Designing a minibinder for an HxlR family regulator

How can a small protein grip a surface that mixes exposed valines, prolines and aromatic rings with lysine and arginine? The nonpolar groups favor close cover, while the charges need water or polar partners. That is the problem posed by this site on an HxlR family transcriptional regulator from Mucilaginibacter.

Target: MGMINVNGKVQEATCLQERAAMLDTFEALAGKWKLPILRYLSNRPDEQNTFKKIQRELGAISAKVLTQELKDLETNKLITRTVLPTKPVMVAYRVTQHGLTVIPLTDQIVQWGLNHRTELR

Starting binder, 67 residues: SREEIIKALAEDITPDVVDIADEEELDKVVEAYADEFPVGPEELKEIYREALELKKEELAREAREQQ

All structures and binding changes here are computed, not measured. Each mutant is compared with the baseline, the best design so far. Mutations are always in the binder.

1. What does Tyr33Arg do in helix 2? Prediction: binding is greatly impaired. The tyrosine lies against target Lys87 and Val89 and hydrogen-bonds to the Val89 backbone. With arginine, the model finds no reliable complex, perhaps because a flexible cation beside a lysine replaces the ring poorly. The baseline stays.

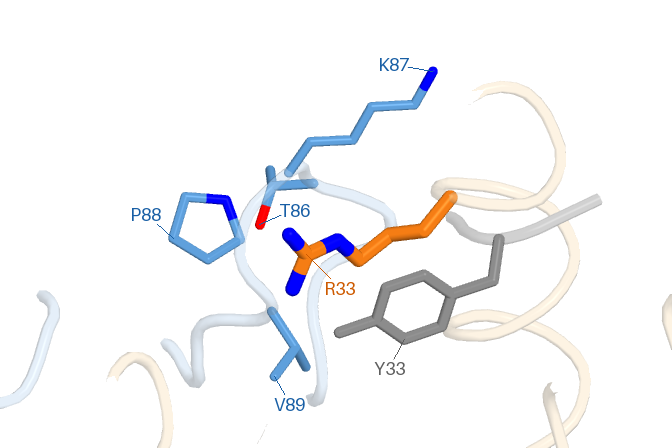
Tyr33Arg near target Lys87, Pro88 and Val89, with the old side chain gray, the new one orange and target residues blue. Dashes in these pictures mark polar contacts in a single prediction; the text follows the consensus of the predictions, so the two can differ.

2. How do Ala8Lys, Val17Leu, Ile20Val and Ala21Pro fare together? Prediction: affinity is higher, and this becomes the baseline. Binder residue 17 keeps target Val89 and trades Met90 for Val91. Its loop neighbors Thr14, Pro15 and Asp16 gain target Lys52, Phe51 and Val91, respectively. Residue 20 loses target Val83, while 8 and 21 make no lasting contact. The loop may sit better, though no single mutation can be credited.

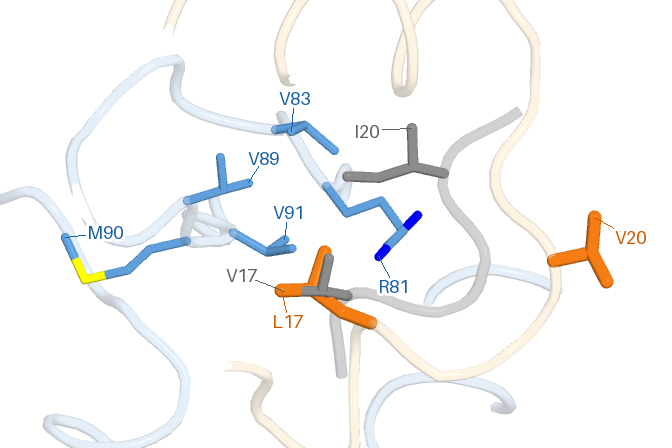
Val17Leu and Ile20Val with target Val83, Val89, Met90 and Val91.

3. What about Ala10Lys and Asp12Tyr in helix 1? Prediction: computed binding goes up, making this the baseline. Residue 10 stays off the target. Tyr12 meets target Pro88 as aspartate did, but a ring plausibly covers proline better than a carboxylate. Binder Tyr33 also gains Pro88, while Val29 loses target Val89.

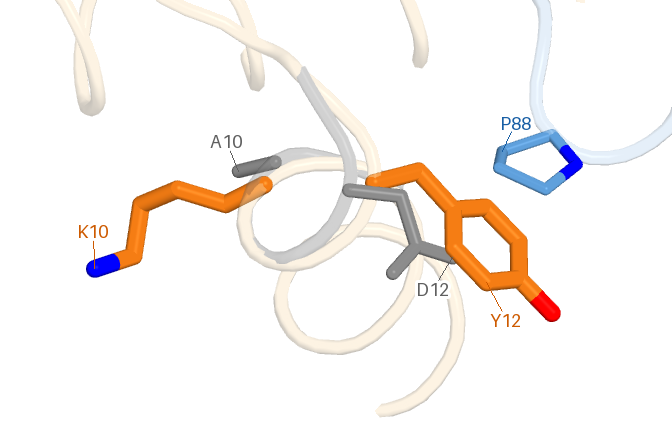
Asp12Tyr and Ala10Lys with target Pro88.

4. What happens with Tyr12Phe and Tyr33Arg? Prediction: the mutant is far less likely to bind and is dropped. Both tyrosines touched target Pro88, and no dependable arrangement now emerges. Tyr33Arg had the same effect alone, so this says little about Phe12.

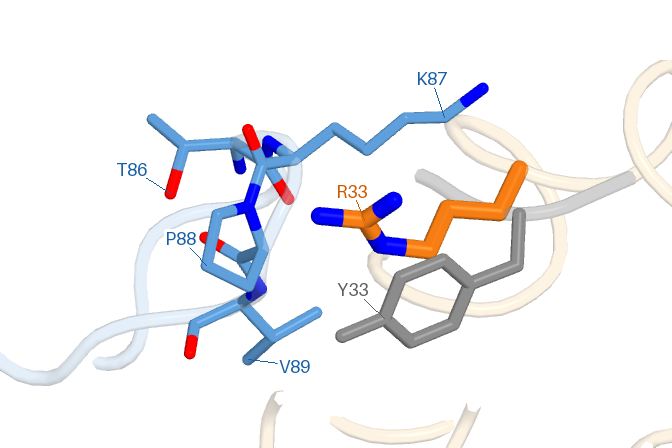
Tyr33Arg laid onto the earlier pose, beside target Lys87, Pro88 and Val89.

5. How does Asp16Glu with Ala32Val compare? Prediction: affinity is lower, so the baseline stands. In the binder loop, Asp16 touches target Phe51, Val91 and Tyr93, hydrogen-bonding to the last. Of these, glutamate keeps only Phe51, and binder Thr14, Pro15 and Leu17 also shed contacts. Val32 adds target Lys87 and Val89 to Pro85, apparently without compensating.

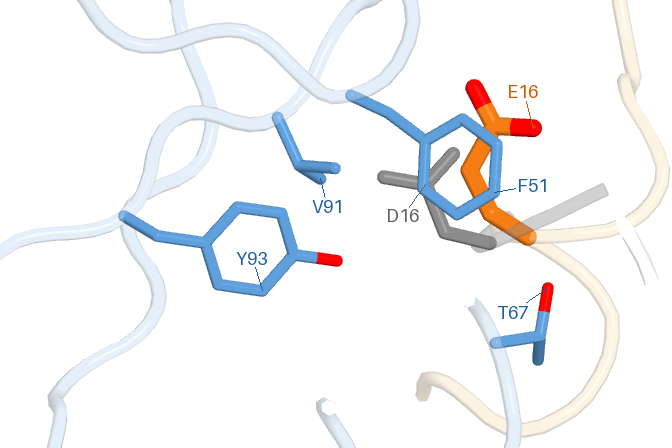
Asp16Glu with target Phe51, Val91 and Tyr93.

6. And Asp16Glu with Lys28Ala? Prediction: the pair is expected to hurt and is not kept. Ala28 still touches target Val83 and Pro85 but lacks lysine's hydrogen bond to the Val83 backbone. Glu16 again loses target Tyr93, and binder Thr14 and Pro15 again lose their partners. The repetition suggests that glutamate is too long here, although it is never tested alone.

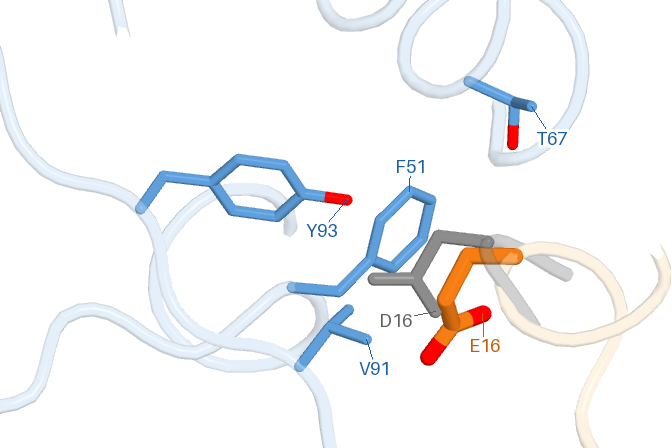
Asp16Glu in this mutant, near target Phe51, Val91 and Tyr93.

7. What does Tyr12Met change? Prediction: affinity is about the same, and Tyr12 stays. Methionine covers target Pro88 too, though binder Tyr33 loses its contact with target Lys87. Position 12 seems to need nonpolar surface more than a ring in particular.

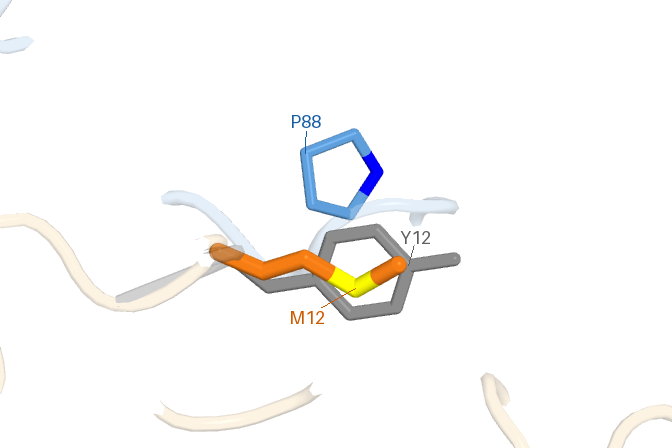
Tyr12Met beside target Pro88.

8. What comes of Pro15Leu, Glu25Arg, Glu31Ile and Glu36Gln? Prediction: computed binding falls steeply, and the set is dropped. Binder Pro15 rested on target Phe51 and Glu31 on Pro85, while Glu25 and Glu36 formed salt bridges with target Arg81 and Lys87. The mutant cannot be placed with confidence. Removing acids from a basic surface may contribute, but the causes are inseparable here.

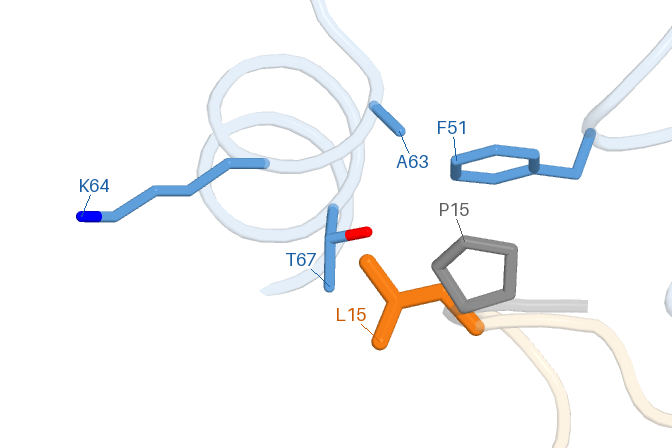
Pro15Leu laid onto the earlier pose, near target Phe51, Ala63 and Thr67.

9. How does Leu52Lys in helix 3 fare? Prediction: binding improves greatly, and this is the new baseline. Neither side chain holds a contact with the target. Elsewhere, binder Glu24 takes over from Glu25, pairing with target Arg81 and touching Val83, and the Asp16 backbone loses its hydrogen bond to Arg81. The effect is presumably indirect, and these contacts do not explain its size.

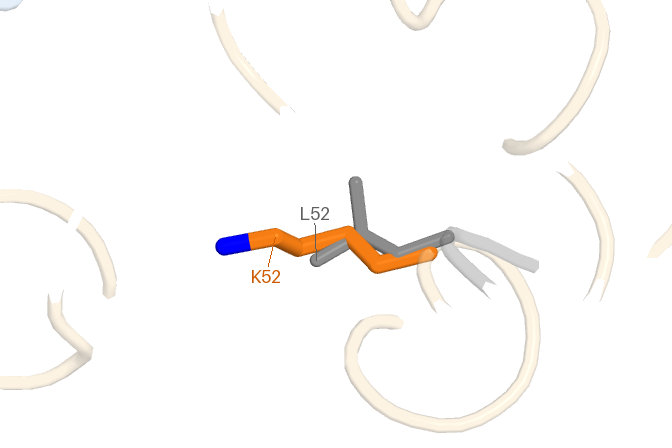
Leu52Lys, with no target residue close enough to draw.

10. What of Pro15Glu, Asp16Asn, Leu17Ile and Glu31Pro? Prediction: much less likely to bind, so the baseline holds. No trustworthy complex is found. The three original loop residues covered target Phe51, Val89, Val91 and Tyr93, and Glu31 touched Pro85. Remodeling that loop could be responsible, as could a proline distorting helix 2.

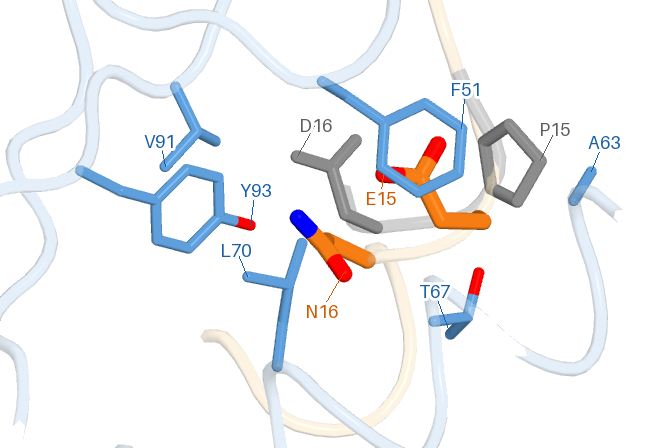
Pro15Glu and Asp16Asn laid onto the earlier pose, near target Phe51, Val91 and Tyr93.

11. What follows from Pro15Glu, Asp16Glu, Lys28Tyr and Glu31Gln? Prediction: affinity is much lower, and none is retained. These mutations alter both the loop facing target Phe51 and Tyr93 and the helix facing Val83 and Pro85. Charge in place of proline may suit Phe51 poorly, but the modeled complex is too uncertain to assign blame.

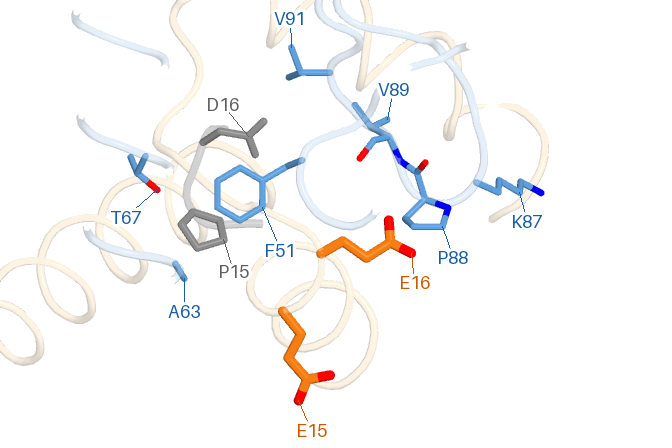
Asp16Glu and Pro15Glu laid onto the earlier pose, near target Phe51, Val89 and Val91.

12. What is the effect of Ala32Met? Prediction: it impairs binding, and alanine stays. Alanine touches target Pro85, and methionine also reaches Thr86 and Val89. However, binder Asp16 loses target Val91, Leu17 loses Val89 and Glu24 loses Val83. As may have happened with valine, extra bulk here seems to disturb the fit elsewhere.

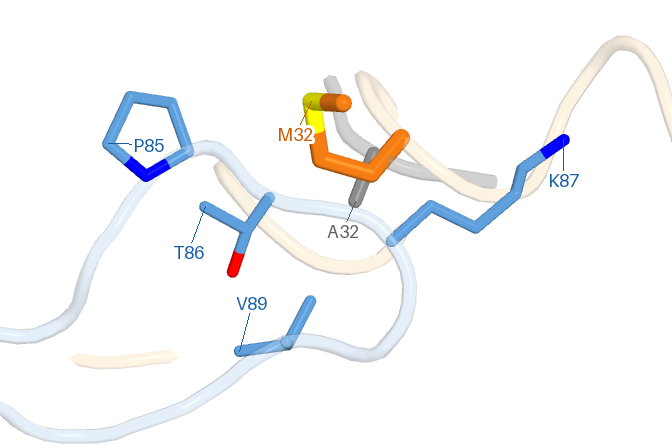
Ala32Met with target Pro85, Thr86, Lys87 and Val89.

13. What does Pro15Leu do alone? Prediction: computed binding drops sharply, so proline remains. Leucine leaves target Phe51 for Ala63 and Thr67. Binder Thr14 loses target Lys52, and Asp16 loses Tyr93, hydrogen bond included. Proline's rigid ring probably shapes the loop as well as fitting against Phe51, which would also suit the results with Glu15.

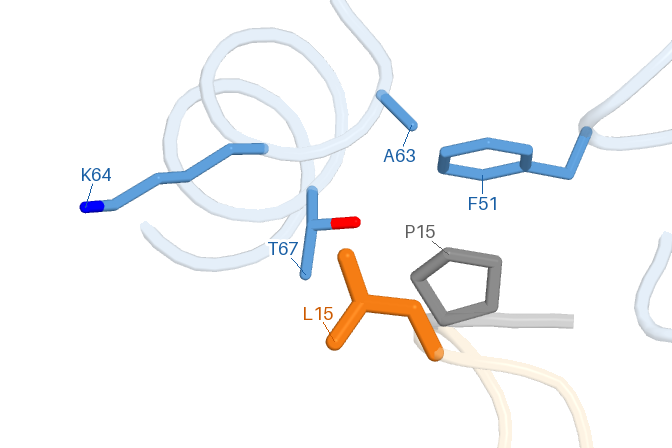
Pro15Leu among target Phe51, Ala63, Lys64 and Thr67.

14. How about Lys28Arg with Glu36Lys? Prediction: they are expected to hurt badly and are discarded. Binder Lys28 hydrogen-bonded to the target Val83 backbone, and Glu36 lay against target Lys87. The mutant's placement is unreliable. Repulsion between Lys36 and Lys87 is plausible, though the bulkier arginine tip could also matter.

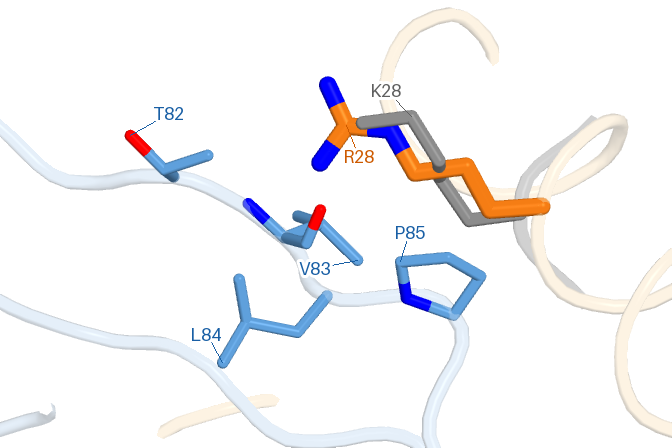
Lys28Arg laid onto the earlier pose, beside target Val83, Leu84 and Pro85.

15. What does Leu17Val do? Prediction: affinity is far lower, and leucine is kept. Leucine nestles against target Val89 and Val91, whereas valine only grazes them and Met90. Binder Thr14 and Pro15 lose their contacts, and Asp16 its hydrogen bond to target Tyr93. Leucine's reach appears to seat the whole loop, supporting its role in mutant 2.

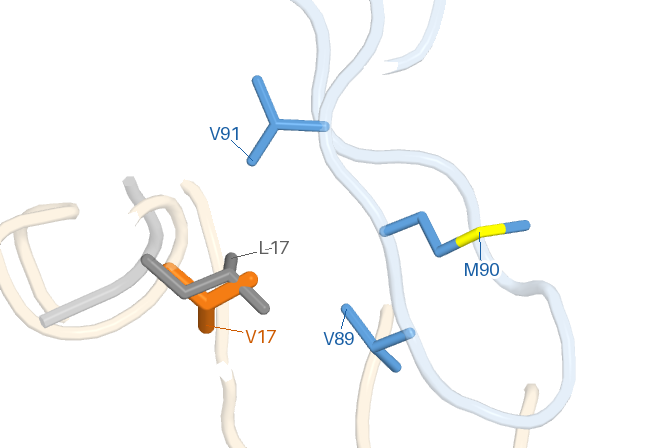
Leu17Val with target Val89, Met90 and Val91.

16. What results from Val20Ala, Pro21Ala, Glu31Ala and Asp35Trp? Prediction: by the model, binding is much less likely, and the baseline stands. Binder Glu31 loses target Pro85, and the other three lose their faint contacts. Binder Glu24 also releases target Arg81 and Val83, and Ala32 leaves Pro85. The Asp16 backbone regains its bond to Arg81, but helix 2 seems to loosen, with no one mutation clearly responsible.

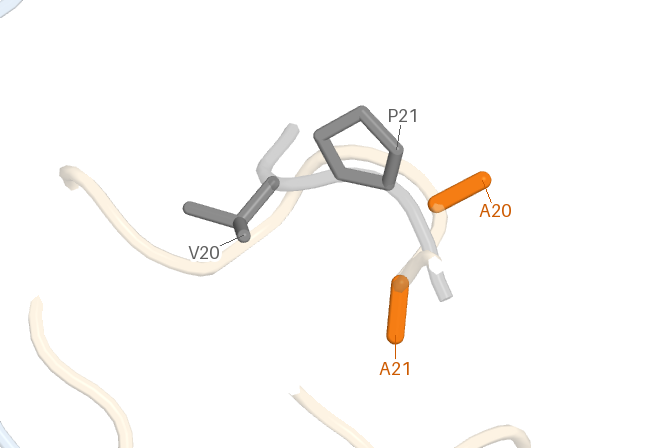
Val20Ala and Pro21Ala, with the old binder laid onto the new pose and no target residue near enough to draw.

The best design is mutant 9, carrying Ala8Lys, Ala10Lys, Asp12Tyr, Val17Leu, Ile20Val, Ala21Pro and Leu52Lys. Its interface is modeled with confidence, and its predicted affinity is far above that of the start.

Final binder: SREEIIKKLKEYITPDLVDVPDEEELDKVVEAYADEFPVGPEELKEIYREAKELKKEELAREAREQQ

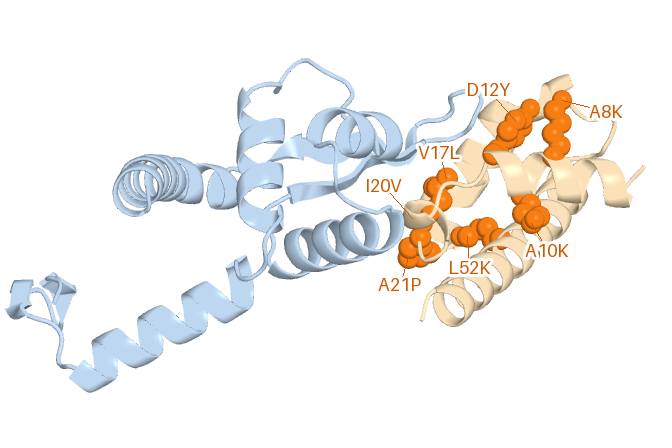
The final complex, with the target pale blue, the binder pale orange and side chains that differ from the start as orange spheres.

What does this target want? The predictions favor a closely fitted binder loop: rigid Pro15 against target Phe51, short Asp16 hydrogen-bonded to Tyr93, and Leu17 reaching Val89 and Val91. In the helices, they favor tyrosine or methionine at 12 over target Pro88, a small residue at 32 against Pro85, and Tyr33 along the Lys87 to Val89 loop.

Polar contacts complete the modeled interface, though their separate worth is untested: binder Asp19, Glu24 and Glu36 meet target Lys71, Arg81 and Lys87, and Lys28 bonds to the Val83 backbone. Away from the interface, lysine is favored over leucine at binder position 52.

The predictions argue against arginine at 33, replacing Pro15, shortening Leu17 and enlarging Ala32. Less certainly, they disfavor lengthening Asp16 or turning the acids of helix 2 into bases.